The binder covered a broad, largely helical surface of the target, a DUF3775 domain-containing protein from Gammaproteobacteria, where aromatic patches alternated with mostly acidic side chains.

Target sequence: MLTLNVETTCRLIDLAKEFHAQEGVSFPDEPDNASGDWARQIVASHGGDKTFQEFKSIVEDLEPDQQQELVALLWLGREDYSLGEWQDALAQAADDWTPETAEYLVGHPLLANYLEKGLEQFGHRCNE

Starting binder sequence: SREERDMAFLAWIIKMLIKYQKLLDRVLRESGLEEAIKFARSKIKFYAKLIPIQIGYIERANQ

Predicted structure:
């Protein structure tokens, strides 16, 4: 079953939301703004760095098998695996193990959505 | 499919890296070297690192 701490996973979800919200506001697809938008973009980029470092610290404090559970949970939310295939997802995450798990996870712009969907399949909800 | 989702994620990483490389030149011109280095560490390094990470996941999924 899922051995990952749900409260910790929900904290990671909140940090992912913060990181990607800051990125979307700070670096629009059309960066040709004439005003002090550059100064705001630089400042907000540094705020996102703090958020990422907290996210990474939490992930890296987890044992490797729990980091693998996070990756499998992401794949469950992406619908790469169904809940009945959970052990297959865990086995693949173990085979794919790298120390760059935090980067892989938060690099997904929809990470928070995927982790929420994965938790819901195990009967867990954040903020309730 | 997983293959399609994996390739879409890789394409998105590359798109973000291209975007931030274009922005780096402007940061250097308008904000100077110190801010350009901070920007490169924040955005360029992050997305450049994701490319080999995602390629590795794709390769292992197709073994």
């Amino acid at each position: 079953m899922l051995t990952l701490n749900v409260e910790t996973t929900c904290r990671l979800i909140d940090l992912a939301k913060e990181f990607h919200a800051q990125e979307g506001v700070s670096f629009p697809d059309e960066p040709d703004n004439a005003s002090g938008d550059w100064a705001r973009q630089i400042v907000a980029s540094h705020g996102g760095d703090k958020t990422f470092q907290e996210f990474k610290s939490i992930v890296e404090d987890l044992e490797p098998d729990q980091q693998q559970e996070l990756v499998a949970l992401l794949w469950l939310g992406r619908e790469d695996y169904s809940l009945g295939e959970w052990q297959d997802a865990l086995a693949q995450a173990a085979d794919d193990w790298t120390p760059e798990t935090a980067e892989y996870l938060v690099g997904h712009p929809l990470l928070a959505n995927y982790l929420e969907k994965g938790l819901e399949q195990f009967g867990h909800r954040c903020n309730e | 499919s997983r293959e399609e989702r994996d390739m879409a994620f890789l394409a998105w990483i590359i798109k973000m890296l291209i975007k931030y490389q274009k922005l780096l030149d402007r940061v250097l011109r308008e904000s100077g070297l110190e801010e350009a280095i901070k920007f490169a560490r924040s955005k360029i390094k992050f997305y450049a690192k994701l490319i080999p990470i995602q390629i590795g996941y794709i390769e292992r999924a197709n073994q």

This 63-residue minibinder had two helices. The first ran from the target's R78 and D80 to its F27 and W38, and the second returned past the target's F19 and F52 toward Y104 and D96. All structures and effects on binding described here were computed, and none has been tested experimentally.

## Variant 1: position 54

The first mutation was Q to I at position 54, in the binder's second helix, where the glutamine only grazed the target's Y104. Predicted binding was reduced, and the starting design remained the running best. The isoleucine found no steady partner, so it probably added hydrophobic surface without burying it.

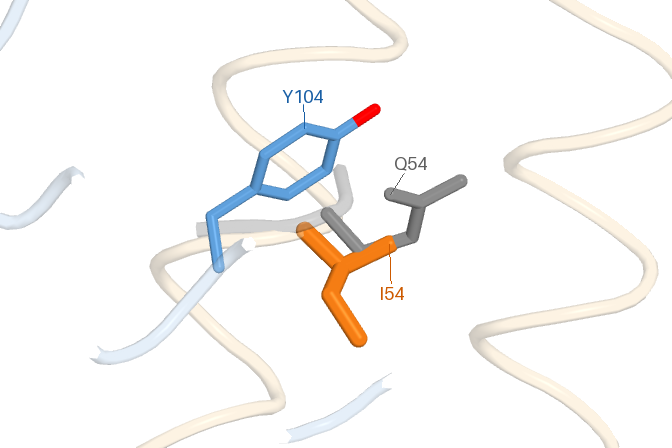
Q to I at position 54 beside the target's Y104, with the old side chain gray, the new one orange and the target's residues blue. These views use one predicted model apiece and draw its polar contacts as dashes; a bond that most other predictions lack is treated as absent in the text.

## Variant 2: position 60

Near the end of the second helix, R to Y at position 60 replaced an arginine that held the target's D96 through packing, a salt bridge and a hydrogen bond to its backbone. This reduced predicted binding. Tyrosine still lay against D96 but made neither polar interaction, which likely explains the loss.

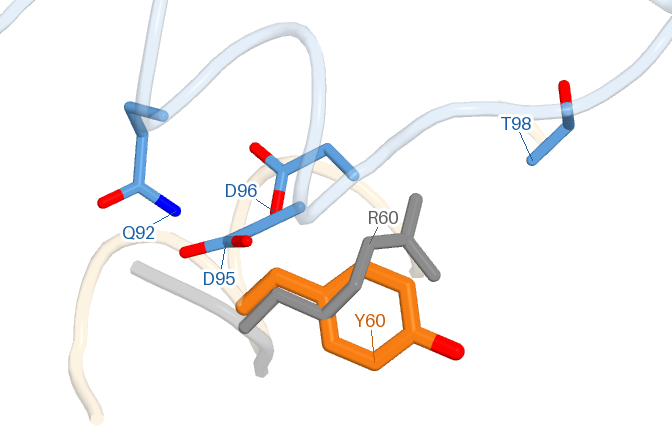
R to Y at position 60, with the target's Q92, D95, D96 and T98.

## Variant 3: positions 9 and 53

This variant combined F to L at position 9 with I to R at position 53. The first-helix phenylalanine had touched the target's Y104, G107 and H108, and the second-helix isoleucine its E100 and Y104. Predicted binding was sharply reduced. The binder could not be placed reliably, so neither mutation could be singled out.

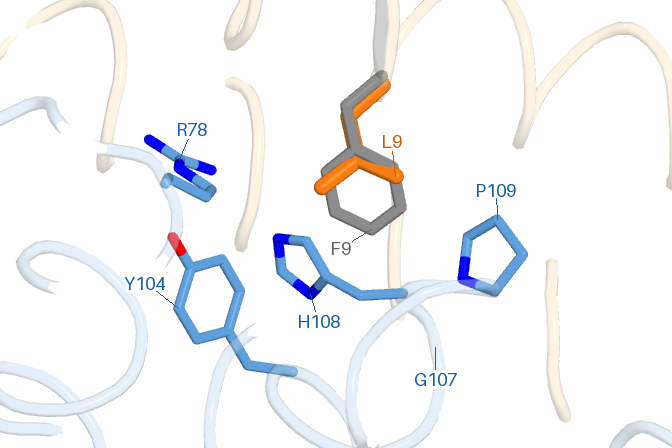
F to L at position 9, laid onto the earlier design's pose near the target's Y104, G107 and H108.

## Variant 4: position 57

Y to W at position 57 enlarged a second-helix ring that rested on the target's W75, D96 and Y104. Relative to the starting design, predicted binding was reduced. Tryptophan kept those partners and also reached the target's V71 and W97, but the binder's F9 lost contact with Y104 and G107 on the target. The two bulky binder residues may have competed for room.

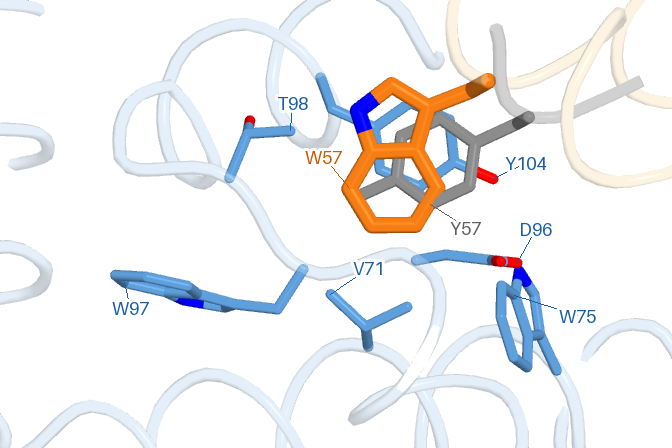
Y to W at position 57, among the target's V71, W75, D96, W97 and Y104.

## Variant 5: position 61

Close to the binder's C terminus, A to V at position 61 altered a residue that just brushed the target's Q92. Predicted binding was essentially unchanged, and alanine stayed. Valine only skimmed the target's Q92 and D96, apparently too far out to matter.

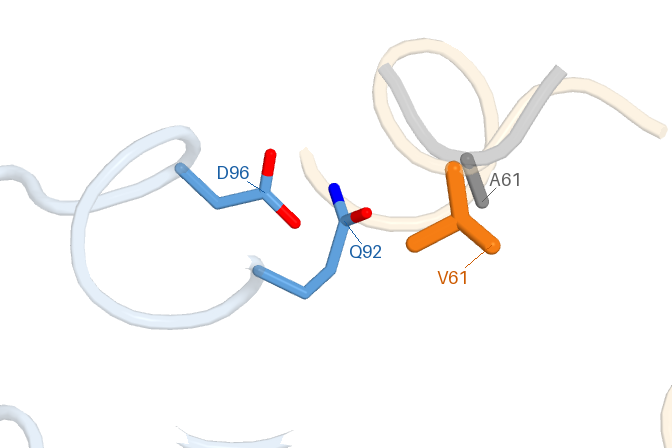
A to V at position 61, near the target's Q92 and D96.

## Variant 6: position 9

F to A at position 9 removed the ring that had lain against the target's Y104, G107 and H108. Predicted binding improved, making this the running best. Alanine retained only the H108 contact, but the binder's D6 gained a hydrogen bond to the target's Y104, and its W12 reached the target's H20. Losing bulk may have let the first helix settle better, even though the binder's K19 gave up a salt bridge.

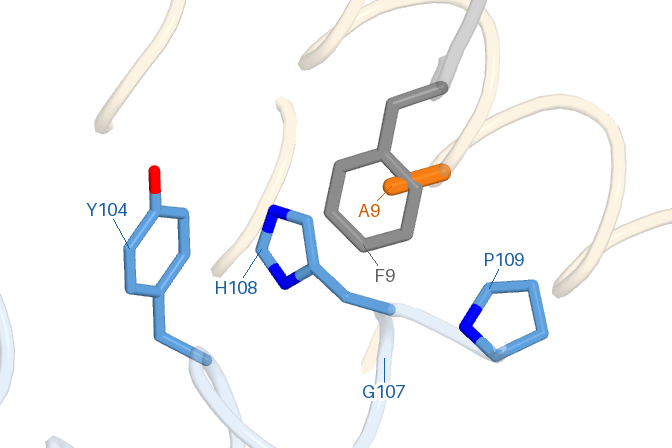
F to A at position 9, with the target's Y104, G107, H108 and P109.

## Variant 7: positions 50 and 54

L to M at position 50 came together with Q to R at position 54. In the running best, these second-helix residues leaned on the target's E103 and Y104, respectively. The pair greatly reduced predicted binding and left no dependable model of the complex. The longer side chains may have fitted poorly, but there were no contacts to confirm it.

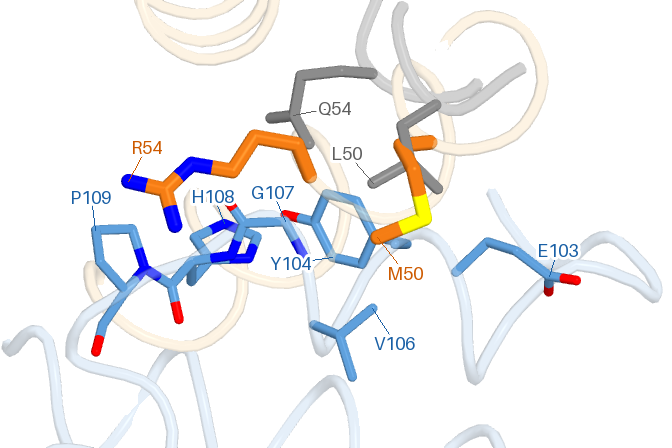
L to M at position 50 and Q to R at position 54, laid onto the earlier design's pose near the target's E103, Y104 and G107.

## Variant 8: position 46

F to Y at position 46 added a hydroxyl to a second-helix ring nestled against the target's F19 and F52. Predicted binding was strongly reduced. Both ring contacts survived, while the binder's S42 lost its hydrogen bond to the target's D49. A likely cost was burying a polar group in a hydrophobic patch without a partner.

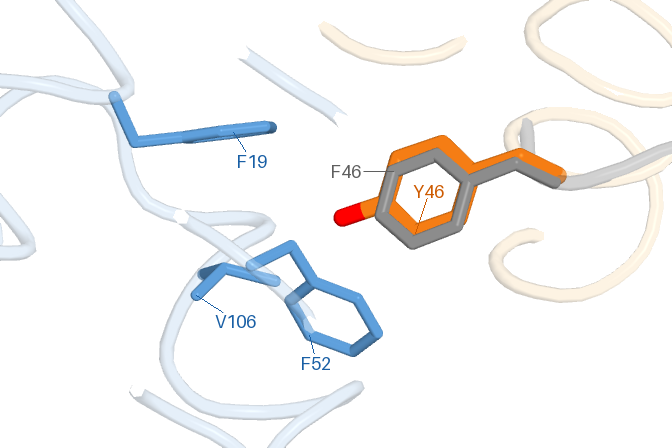
F to Y at position 46, against the target's F19, F52 and V106.

## Variant 9: position 5

Early in the first helix, R to K at position 5 exchanged one positive residue for another. The arginine had lain along the target's R78, hydrogen bonded to its backbone and formed a salt bridge with D80. Predicted binding stayed about the same, and arginine was retained. Lysine preserved both R78 interactions without the salt bridge, suggesting that the bridge contributed little.

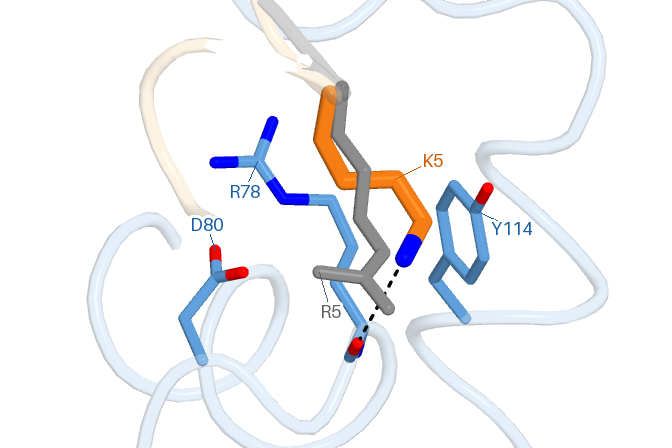
R to K at position 5, with the target's R78, D80 and Y114.

## Variant 10: positions 54 and 57

Here Q to E at position 54 was paired with Y to W at position 57. Both old residues touched the target's Y104, and the tyrosine also met its D96. Predicted binding was reduced by a wide margin, and the binder's placement became uncertain. A new negative charge near this acidic surface could have been unfavorable, though this variant alone could not separate the mutations.

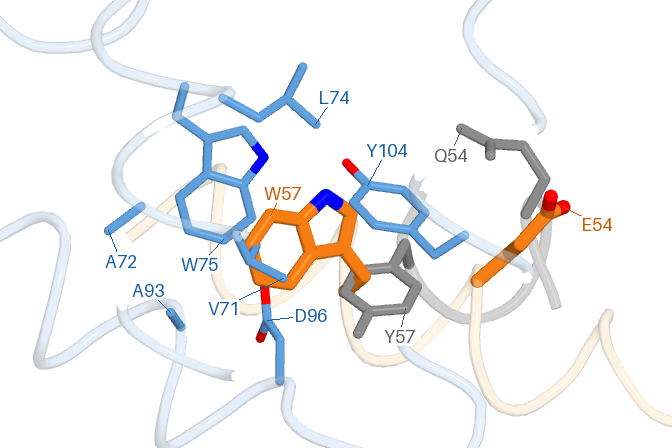
Q to E at position 54 and Y to W at position 57, laid onto the earlier design's pose near the target's V71, W75, D96 and Y104.

## Variant 11: position 57

Y to W at position 57 was then made alone in the running best, where the tyrosine contacted the target's D96 and Y104. Predicted binding improved, and the mutation was carried forward. The larger ring kept both partners and added the target's V71 and W75.

This design differed from variant 4 only in having alanine at position 9, which plausibly left room for the extra packing to pay off. The result also pointed to glutamate at position 54 as the liability in variant 10.

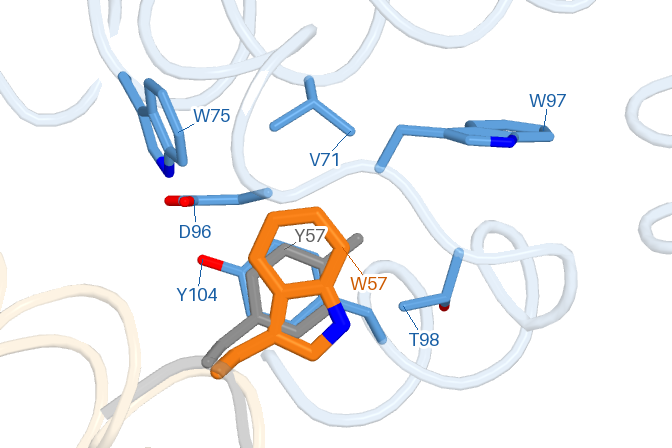
Y to W at position 57, with the target's V71, W75, D96 and Y104.

## Variant 12: position 5

R to K at position 5 was repeated in the new running best, whose arginine still engaged the target's R78 and D80. Again predicted binding was effectively unchanged, so arginine stayed. Lysine kept the packing and backbone hydrogen bond at R78, and the lost D80 salt bridge once more seemed dispensable.

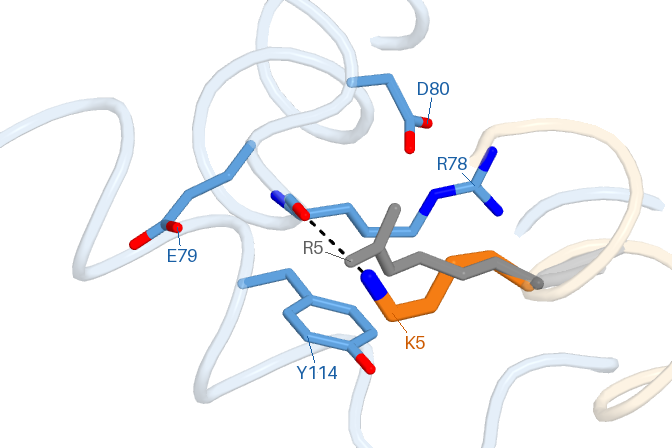
R to K at position 5, beside the target's R78, E79 and D80.

## Variant 13: position 46

F to W at position 46 enlarged the ring facing the target's F19 and F52. The result was reduced predicted binding. Tryptophan held both contacts and added the target's V106, so the contacts alone did not explain the loss. Taken with the tyrosine result, it suggested a site suited to a compact, wholly nonpolar ring.

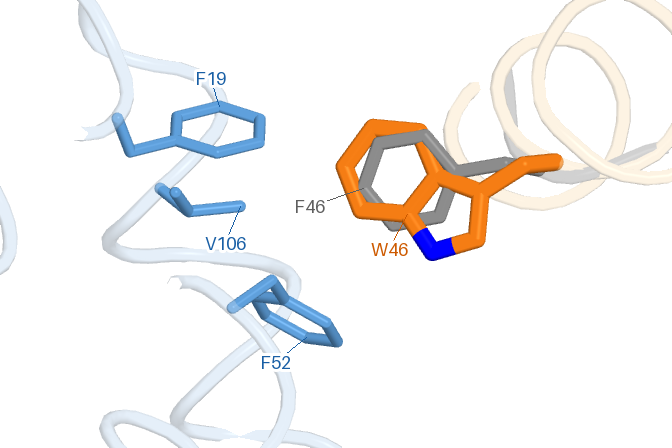
F to W at position 46, against the target's F19, F52 and V106.

## Variant 14: positions 9 and 60

A to H at position 9 accompanied R to Y at position 60. The alanine had touched the target's H108, while the arginine lay against its D96 and hydrogen bonded to that backbone. Together they reduced predicted binding severely. Histidine reached the target's H108, P109 and Y114, and tyrosine lost the hydrogen bond. Earlier variants made both renewed bulk at position 9 and the missing arginine plausible causes.

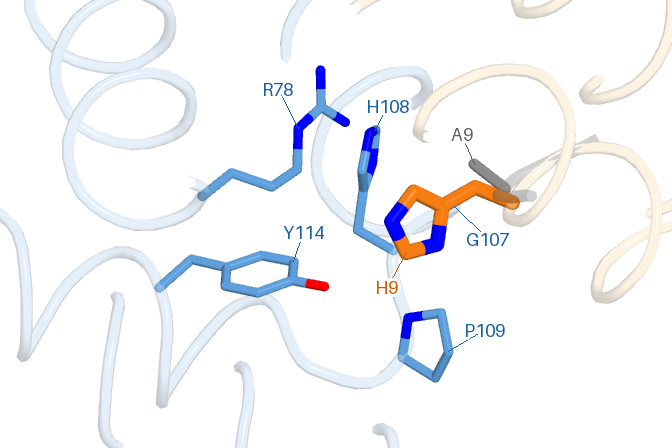
A to H at position 9, near the target's H108, P109 and Y114.

## Variant 15: position 2

At the start of the first helix, R to Y at position 2 replaced an arginine that touched the target's W75 and D80 and formed a salt bridge with D96, despite sitting near the positive R78. Predicted binding was reduced. Tyrosine contacted only D80, through packing and a backbone hydrogen bond. Losing W75 and D96 probably outweighed any relief from charge repulsion.

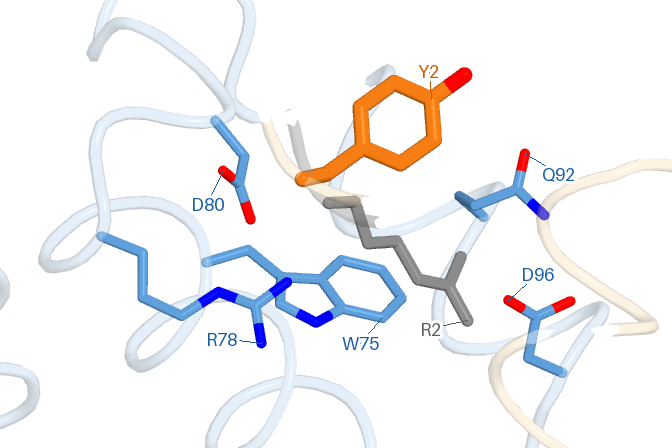
R to Y at position 2, with the target's W75, R78, D80 and D96.

## Variant 16: position 30

At the other end of that helix, E to Q at position 30 neutralized a binder residue in glancing contact with the target's W38. This left predicted binding about level, and glutamate was kept. Glutamine rested more fully on W38, but this peripheral site seemed indifferent to the exchange.

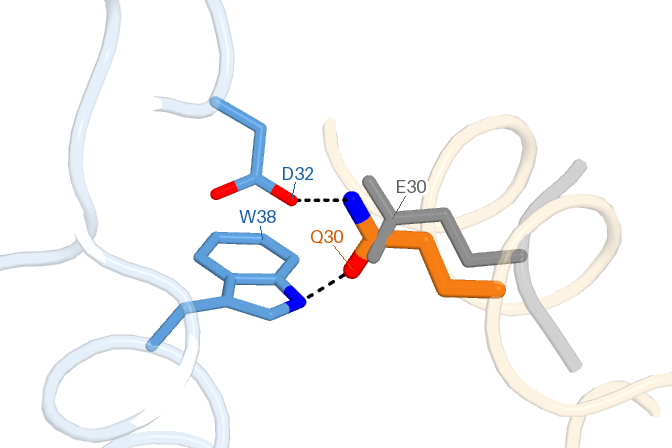
E to Q at position 30, near the target's D32 and W38.

## Variant 17: position 6

D to W at position 6 replaced a first-helix aspartate that formed a salt bridge with the target's R78 and both touched and hydrogen bonded to its Y104. Predicted binding was greatly reduced. Tryptophan scarcely reached the target's R78 and D80, and the binder's R2 lost its hold on the target's W75 and D96. The bulky, neutral ring probably disrupted a local polar network.

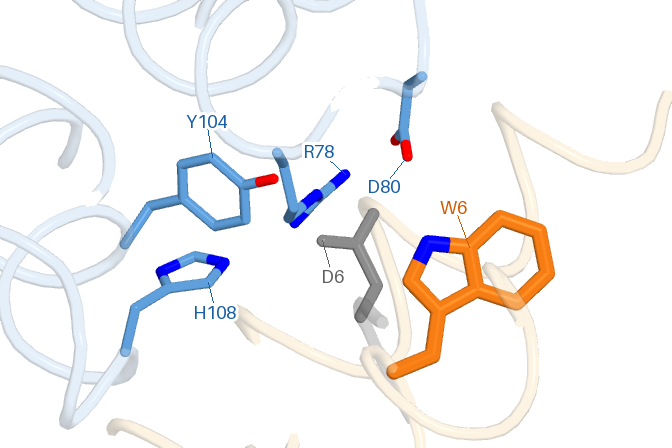
D to W at position 6, with the target's R78, D80, Y104 and H108.

## Variant 18: positions 26 and 38

R to L at position 26 was combined with K to E at position 38. The first-helix arginine had hydrogen bonded to the backbone of the target's P31 and leaned on its W38, whereas the second-helix lysine had no lasting target contact. Predicted binding improved, and both mutations entered the running best.

Leucine settled against the target's P31 and W38, while the binder's L23, V27 and L33 gained contacts with the target's I42, W38 and A39, respectively, with L23 leaving W38. The glutamate made no steady contact. Better hydrophobic packing is a plausible reason, but the glutamate could have acted through the binder's own fold or charge, and neither mutation was tested alone.

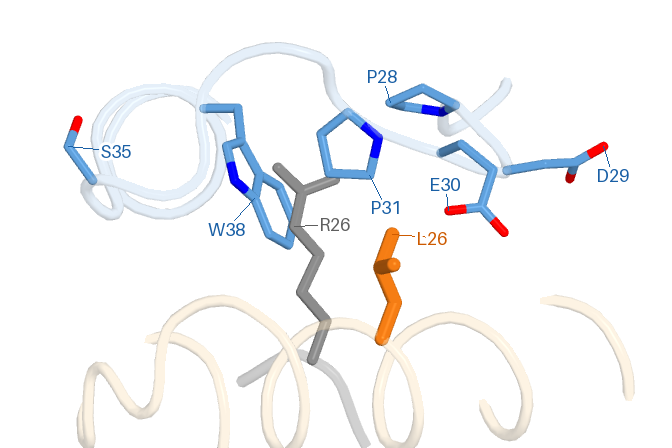
R to L at position 26, with the target's P28, P31, S35 and W38.

## The best design and what the target favors

The best design overall was variant 18, carrying F to A at position 9, R to L at position 26, K to E at position 38 and Y to W at position 57. Its predicted binding was greatly improved over the start, and its interface was modeled with confidence.

Final binder sequence: SREERDMAALAWIIKMLIKYQKLLDLVLRESGLEEAIEFARSKIKFYAKLIPIQIGWIERANQ

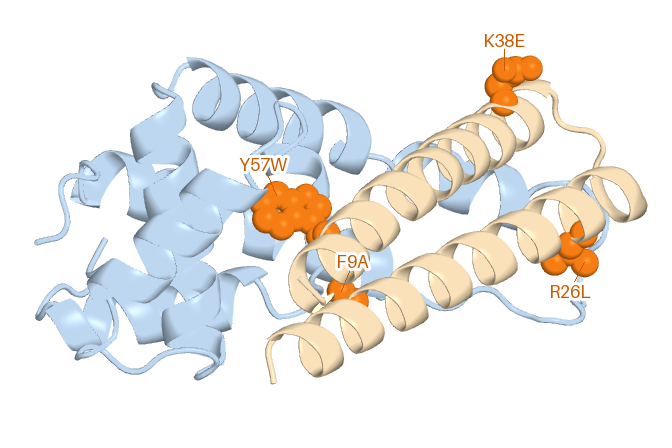
The final complex, with the target pale blue, the binder pale orange and the side chains that differ from the start shown as orange spheres.

The predictions favored a binder with carefully sized hydrophobic residues: phenylalanine at position 46 against the target's F19 and F52, and tryptophan at position 57 against its V71, W75 and Y104, provided position 9 was a small alanine. They also favored charged neighbors, with aspartate at position 6 engaging the target's R78 and Y104, and arginines at positions 2 and 60 reaching its D96. Leucine at position 26 appeared to suit the target's P31 and W38, although it was assessed only alongside glutamate at binder position 38. Positions 5, 30 and 61 tolerated the conservative mutations tried.

The predictions argued against a hydroxyl or a larger ring at position 46, bulk at position 9, and aromatic replacements for the charged residues at positions 2, 6 and 60. Position 54 was best left as glutamine, since every variant that altered it had reduced predicted binding.